The binder covers a stretch of a LUD domain-containing protein where several helices expose nonpolar side chains among scattered charges, bordered by loops and short pieces of strand. The binder itself is a helical minibinder of 66 residues. All structures and binding effects described here are computed, not measured.

Target sequence: MQFLRRELSGYASLWHLERLLRSGDPRVELARFAAQLERDASAAVETAYELLSGRTGGFLAAPSSGITKRLLARVGAAEIASSAAVSPDGRTGLSGADAVGPGEILNIVGTRELAERLPTVIVTTPDRLVPPDVFATLGSPLFERIPLDRFEAVVVGGEVLTPQEAGRRAAALAARL

Starting binder, the first lead: MDYLEELKRVAEEQGISPRFFNKVKRVFERVERTFPPDVAALIIKILLIILKNGDLAGYESLEDRQ

In silico complex, binder last:
Amino acid sequence: MQFLRRELSGYASLWHLERLLRSGDPRVELARFAAQLERDASAAVETAYELLSGRTGGFLAAPSSGITKRLLARVGAAEIASSAAVSPDGRTGLSGADAVGPGEILNIVGTRELAERLPTVIVTTPDRLVPPDVFATLGSPLFERIPLDRFEAVVVGGEVLTPQEAGRRAAALAARL
Amino acid sequence: MDYLEELKRVAEEQGISPRFFNKVKRVFERVERTFPPDVAALIIKILLIILKNGDLAGYESLEDRQ
Repeated sequence: MQFLRRELSGYASLWHLERLLRSGDPRVELARFAAQLERDASAAVETAYELLSGRTGGFLAAPSSGITKRLLARVGAAEIASSAAVSPDGRTGLSGADAVGPGEILNIVGTRELAERLPTVIVTTPDRLVPPDVFATLGSPLFERIPLDRFEAVVVGGEVLTPQEAGRRAAALAARL
Repeated sequence: MDYLEELKRVAEEQGISPRFFNKVKRVFERVERTFPPDVAALIIKILLIILKNGDLAGYESLEDRQ
């Protein structure tokens, strides 16, 4: 398993996968995890879509995660934006989170600027939440760490969380070590 | 197995380099060599979902871009 982490470093979700592979019979756990990942992704898109209903000012996204792209397709006339030159007036920022820690997220460069310019909603899945010591080890040159308090809300699968609730949930994963 | 077709689709959608694509492909091949076929298939399925849902381009290294 160490080769996965070495070759694909920076993936929060690998922490969850590695824990399953240490279990006695991984087949059932792996199948369940795969199904849950798909359900969580669909739930995140649906939950975010519902949260965003009634907003008329349009949407901007930093360079987009797959979940964010699915959400943008669902809302229709939404924009995919990578430029700070676009007027923020009335718009909502949409961001993924490749990792969620106790006080920050990790996401592609451009995300901090988006969150600073617009009310921004994170759309992610439970497998992206990791305990504080794991979060501290993640990153790449193309990722930024952004304080959770810069975001309006954090959609995690089928739930809408405050930034504080999302951070507490990530911190609570430490008790499962 | 069609996981290479799915990986190609994800790579095209997110615009990753051929070097990073081949790096992920080598990881999938190593998984196939390391685990029984049914376990390997599940791991590769999970990895594809993780990559598809995230910002795949953000995981490229400088080496991958050369």

Problem: The first variant changes the binder by K23Y/V31L/T34F/I49S. K23 grazes target E7, V31 and T34 rest on target F3, and I49 lies against target A34, L37 and E38. How does it compare with the start?

Solution: It ranks lower and is set aside. Y23 hydrogen-bonds to target E7, and L31 and F34 keep target F3. S49 hydrogen-bonds to target E38 but leaves A34, so lost nonpolar packing may outweigh the new bonds.

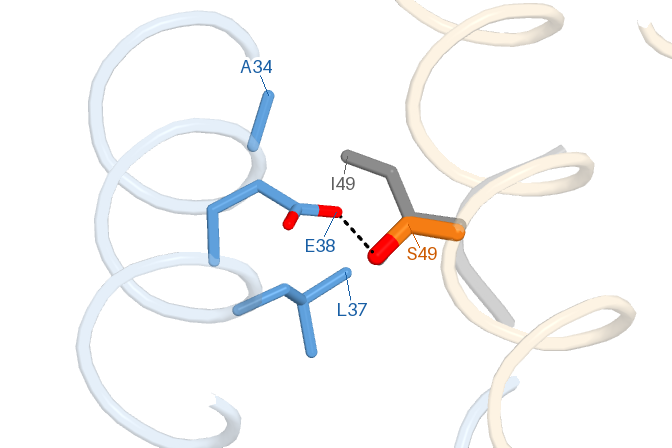
I49S beside target A34, L37 and E38, with the old side chain gray, the new one orange and the target's residues blue. Dashes in these pictures mark polar contacts in a single prediction; the text goes by what most predictions agree on, which may be fewer bonds.

Problem: Binder R30 touches target F3, K45 touches target A34, and the backbone of G58 hydrogen-bonds to target S140. What does R30K/K45Q/G58R do?

Solution: Computed binding hardly moves, and the start remains the current lead. K30 keeps target F3, Q45 only brushes target A34, and R58 finds no lasting partner. The contacts given up may contribute little.

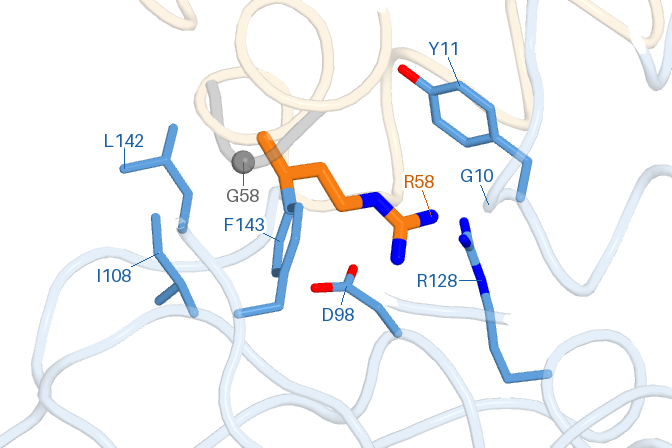
G58R with target residues including Y11, D98, L142 and F143.

Problem: In a binder loop, G54 bonds backbone to backbone with target G66, while D55 touches target I108 and bonds through its backbone to target D98. Binder S61 has no steady partner. How does G54S/D55N/S61A fare?

Solution: Predicted affinity is higher, and all three changes carry forward. S54 hydrogen-bonds to target R128, N55 adds a bond to the backbone of target P63, and A61 meets target P141 and L142, although backbone bonds to target G66 and I67 disappear. Removing a negative charge beside target D98 may also help, but no change is tested alone.

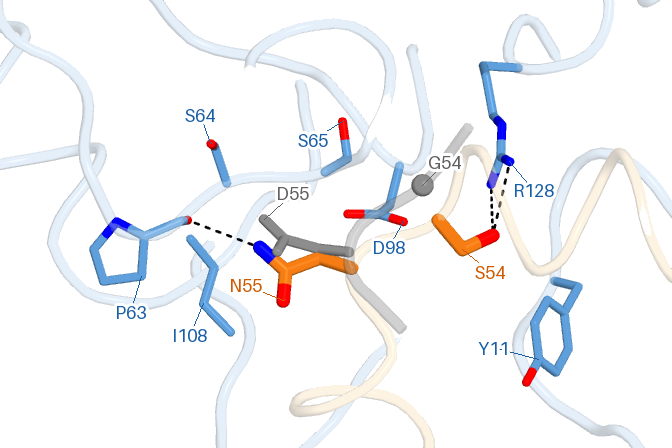
D55N and G54S with target P63, D98, I108 and R128.

Problem: Consider V27Q/R30V/L42R/I46H. V27 touches target E7 and L8, and R30 touches target F3 and pairs with E7. L42 covers target R27, L30 and A31, and I46 sits among target L17, L30, F33 and A34. What follows?

Solution: The variant ranks far worse. It cannot be placed reliably on the target, so its contacts are unknown. Charged or polar groups at binder positions 42 and 46 probably suit this greasy patch poorly, since burying them strips away water.

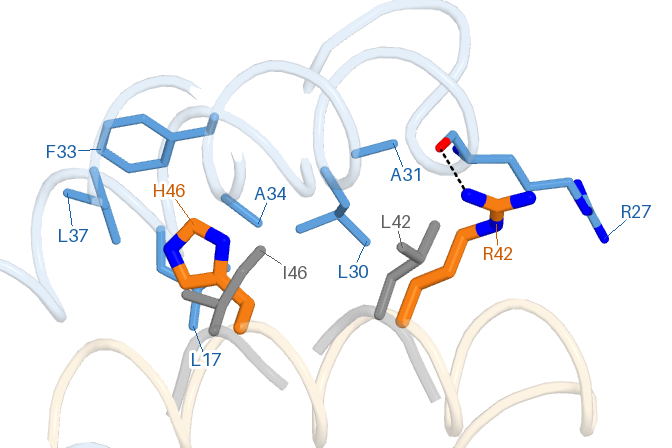
I46H and L42R with target L17, R27, L30, F33 and A34.

Problem: Binder N55 contacts target P63, D98 and I108, and A61 meets target P141 and L142. Binder Y59 nestles against target G10, Y11 and F143 and hydrogen-bonds to target D98. Where does N55D/Y59R/A61S rank?

Solution: It scores below the current lead. D55 finds new hydrogen bonds but brings its charge near target D98, R59 touches only target L142 and F143, and S61 disengages. Repulsion and the missing aromatic ring are both plausible costs.

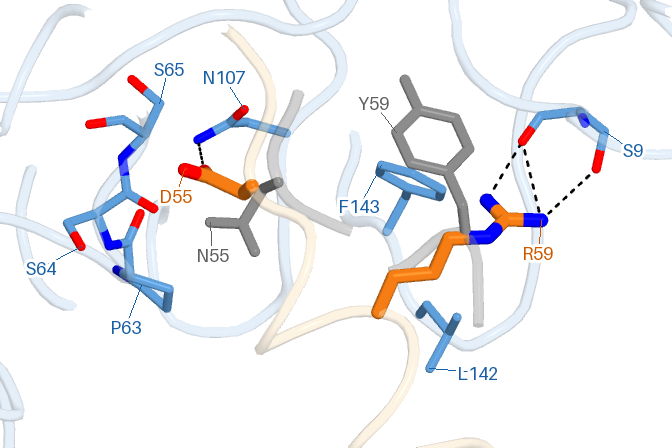
N55D and Y59R with target S64, S65, N107, L142 and F143.

Problem: Binder E6 and E29 make no regular contact, while N53 leans on target I67. Does E6D/E29Q/N53Q alter the ranking?

Solution: It ranks about level and is not kept. Q53 still leans on target I67 and the other two stay out of contact, which likely explains the tie.

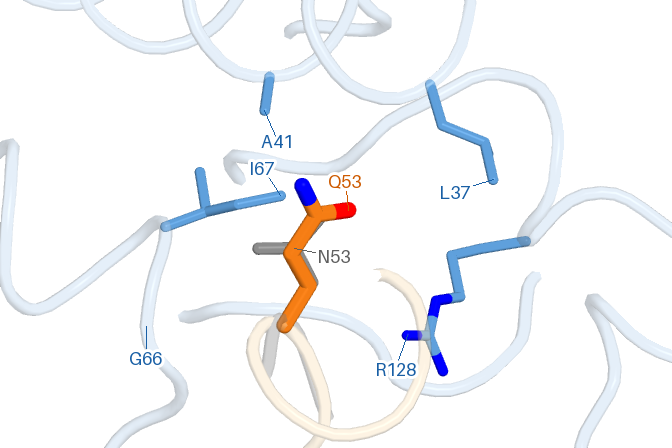
N53Q with target L37, A41, G66 and I67.

Problem: Binder V31 touches target F3, D38 forms a salt bridge with target R27, I50 contacts target S13 and R128, and R65 skims target P141. What comes of V31L/D38E/I50M/R65K?

Solution: Computed binding goes down. Each new residue keeps its predecessor's partners, so these contacts do not explain the drop. Losses elsewhere, including the hydrogen bond from binder Y59 to target D98, may matter.

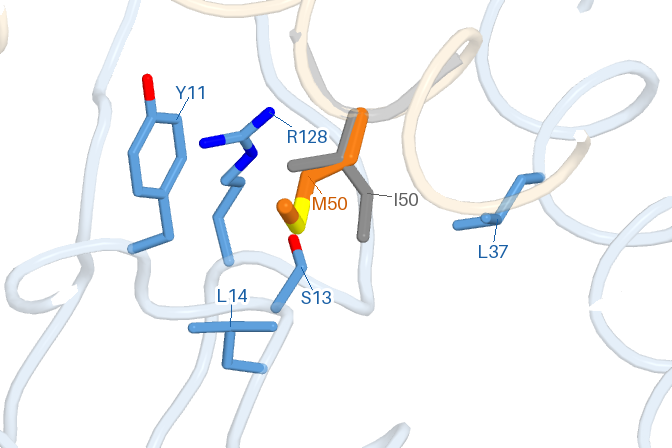
I50M with target Y11, S13, L14, L37 and R128.

Problem: Take K23Y/V39Q/G58Y/A61F. In the current lead, K23 pairs with target E7, V39 touches target R27, G58 bonds to target S140, and A61 meets target P141 and L142. How do the replacements do?

Solution: The variant ranks worse. Y23 hydrogen-bonds to target E7 without the salt bridge, Q39 shifts to target P26, and Y58 and F61 reach target F143 and L142. Binder N55 loses target D98 and I108, suggesting that the added bulk displaces its loop.

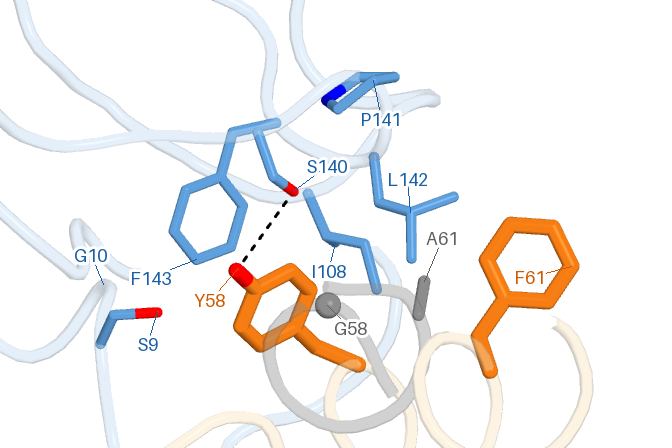
G58Y and A61F with target S140, P141, L142 and F143.

Problem: Binder V27 rests on target E7 and L8, L42 on target R27, L30 and A31, and N55 contacts target P63, D98 and I108. What about V27I/L42S/N55S?

Solution: Predicted affinity is lower. I27 keeps the same partners, but S42 retains only target L30, and S55 trades its hydrogen bonds for one to target N107. Serine may be too small to cover the leucine's patch.

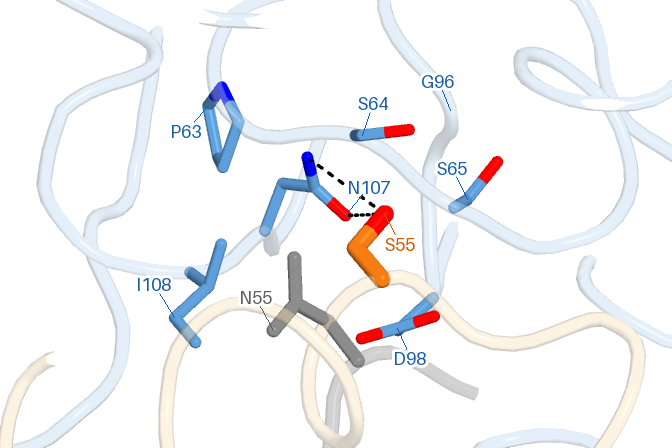
N55S with target P63, D98, N107 and I108.

Problem: Binder V39 touches target R27, K45 touches target A34, and R65 just reaches target P141. What is the effect of V39E/K45F/R65F?

Solution: Computed binding is about unchanged, so the current lead stays. E39 adds target L30, F45 adds target E38, and F65 settles on target P141. Extra contact at these positions seems to buy little.

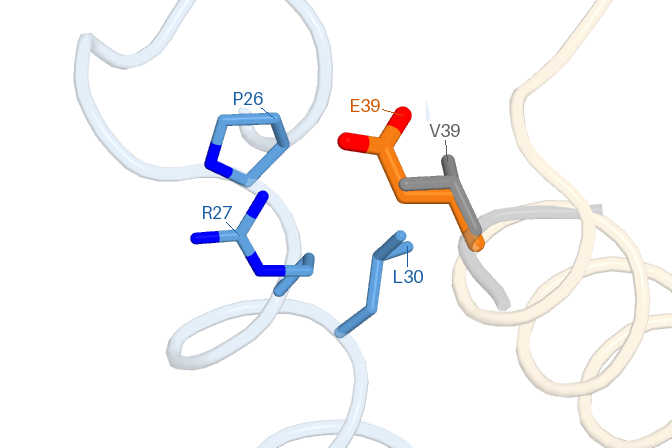
V39E with target P26, R27 and L30.

Problem: Next comes V27T/N53Q/A57E/R65A. V27 lies on target E7 and L8, and N53 on target I67. A57 grazes target I108 and L142, and R65 grazes target P141. Where does this variant land?

Solution: It ranks higher and becomes the current lead. E57 now rests against target L142, while T27, Q53 and A65 keep their predecessors' partners. That added packing may help, but the contacts explain little and the credit belongs to the set.

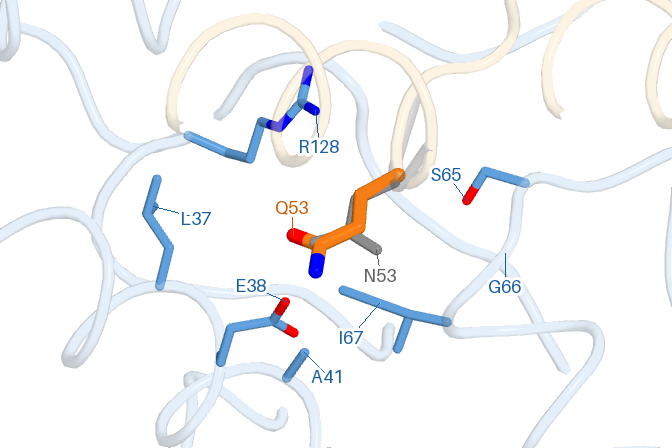
N53Q with target L37, E38, G66 and I67.

Problem: Binder I49 covers target A34, L37 and E38, and I50 contacts target S13 and R128. Binder E57 touches target L142, and Q66 brushes target S9. How does I49H/I50D/E57R/Q66Y compare?

Solution: Computed binding falls sharply. D50 gains a salt bridge to target R128 but also approaches the negative target D127. H49 keeps only target L37, R57 scarcely reaches target L142, and Y66 is free. Lost nonpolar packing and charge repulsion probably outweigh the new ion pair.

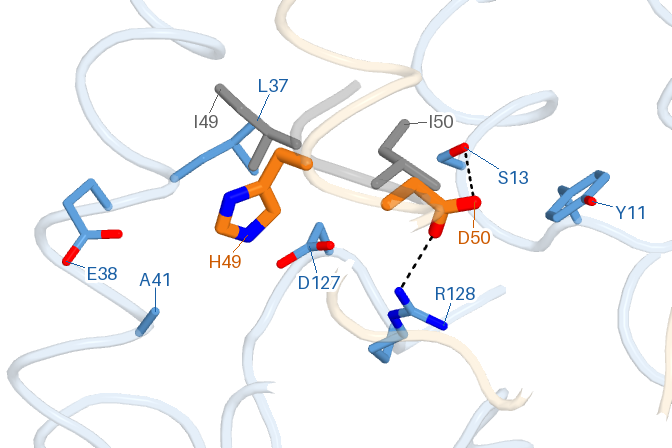
I50D and I49H with target S13, L37, D127 and R128.

Problem: Binder Q53 now touches target I67, N55 touches target I108, and E57 and A61 share target L142. What happens with Q53N/N55D/E57S/A61S?

Solution: The variant scores below the current lead. N53 and S61 keep their partners, S57 leaves target L142, and D55 adds target S64 and a backbone bond to target D98. As before, aspartate near that acidic residue may be unfavorable, though the loss at position 57 could also count.

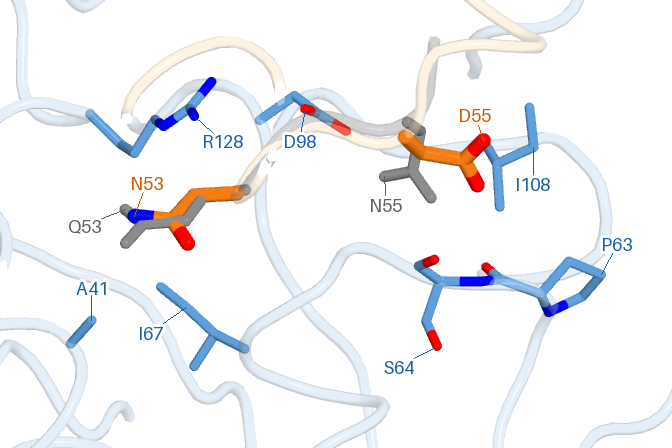
N55D and Q53N with target S64, I67, D98 and I108.

Problem: Binder K23 lies along target E7 and hydrogen-bonds to its backbone, while E57 and A61 touch target L142. How does K23E/E57L/A61I perform?

Solution: Predicted affinity is much lower. None of the new residues holds a steady contact, and binder Y59 loses its bond to target D98. Target E7 likely repels E23, and the branched side chains may fit poorly beside target L142.

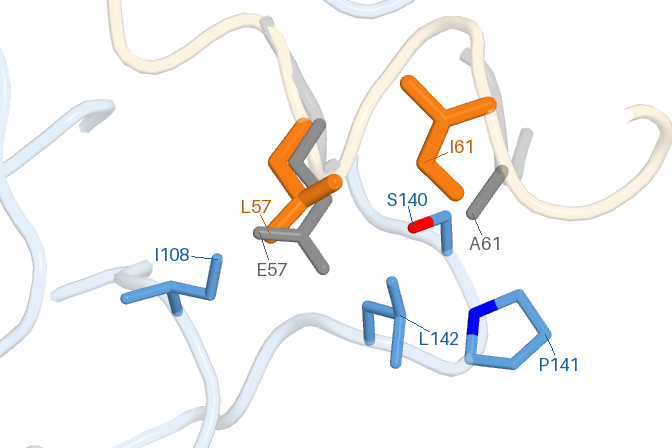
A61I and E57L with target I108, S140, P141 and L142.

Problem: Binder I43 presses on target L21 and L30, and D38 pairs with target R27. Binder F20 and Q66 lightly touch target Y11 and S9, respectively. What does F20M/D38E/I43A/Q66N bring?

Solution: It ranks far lower. E38 preserves the salt bridge, and M20 and N66 make little or no contact. A43 hardly reaches the target's leucines, so a gap in the nonpolar interface is the likeliest cause.

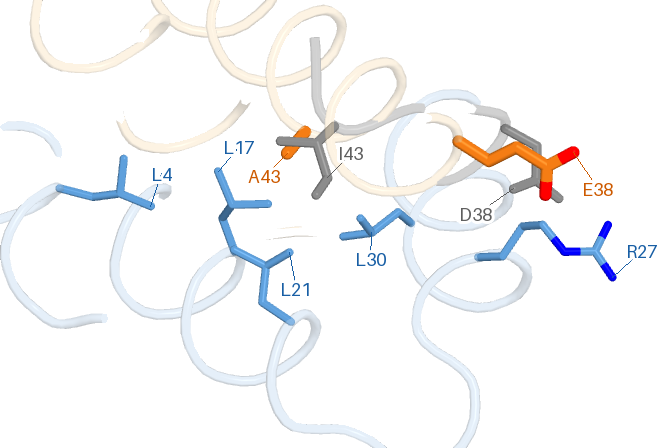
I43A and D38E with target L17, L21, R27 and L30.

Problem: Binder I49 lies on target A34, L37 and E38, L56 skims target Y11, and L62 touches target S9 and S140. Where does I49F/L56V/L62H rank?

Solution: It ranks worse than the current lead. H62 adds hydrogen bonds to target S9 and the backbone of G139, while V56 loses contact. F49 exchanges target A34 for A41, and binder K45 also leaves target A34, hinting that the ring fits less well than isoleucine.

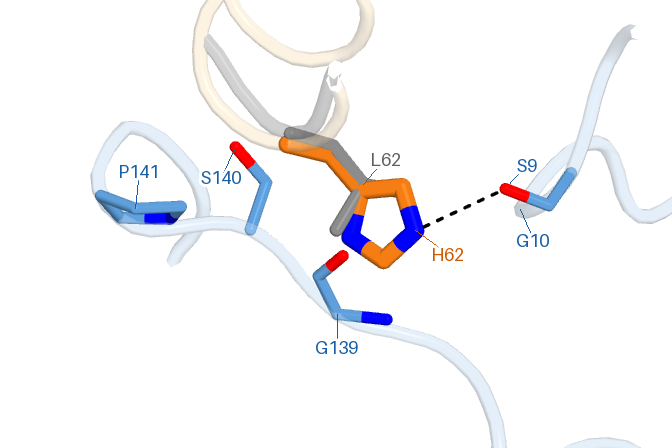
L62H with target S9, G139 and S140.

Problem: Binder F20 brushes target Y11, and binder K25 and E60 have no steady partners. What results from F20L/K25L/E60N?

Solution: Predicted affinity stays about the same, and the changes are not kept. L20 still brushes target Y11, while L25 and N60 remain out of contact, so these positions probably contribute little.

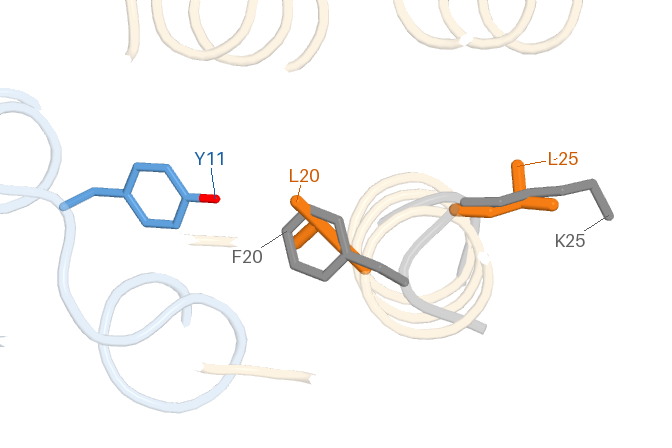
F20L and K25L with target Y11.

The best design overall combines G54S/D55N/S61A with V27T/N53Q/A57E/R65A. It ranks above the start, and its interface is predicted with confidence.

Final binder: MDYLEELKRVAEEQGISPRFFNKVKRTFERVERTFPPDVAALIIKILLIILKQSNLEGYEALEDAQ

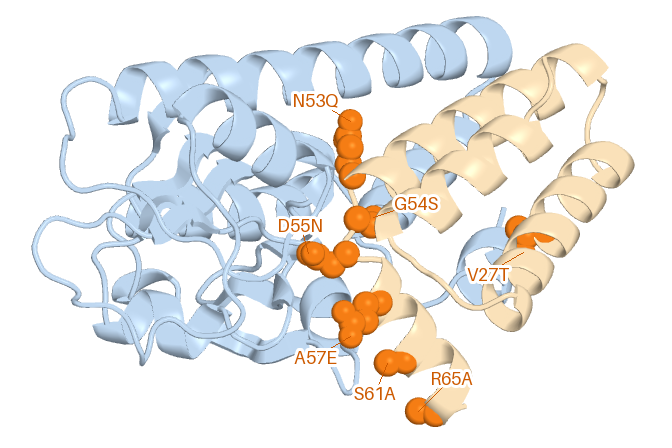
The final complex, with the target pale blue, the binder pale orange and side chains that differ from the start as orange spheres.

The predictions favor a binder whose third helix lays L42, I43, I46 and I49 across target L17, L21, L30, F33, A34 and L37, with binder I50 beside target S13 and binder D38 paired with target R27. The second helix covers target F3 and offers K23 and R30 to target E7. On the other side, they favor neutral polar S54 and N55 in the binder's loop, aromatic Y59 against target Y11, D98 and F143, and E57 with a small A61 beside target L142.

Because the changes come in groups, these preferences are inferences. They argue against shrinking the third helix's aliphatic side chains or making them polar, placing acids near target E7, D98 or D127, and adding bulk at binder position 61.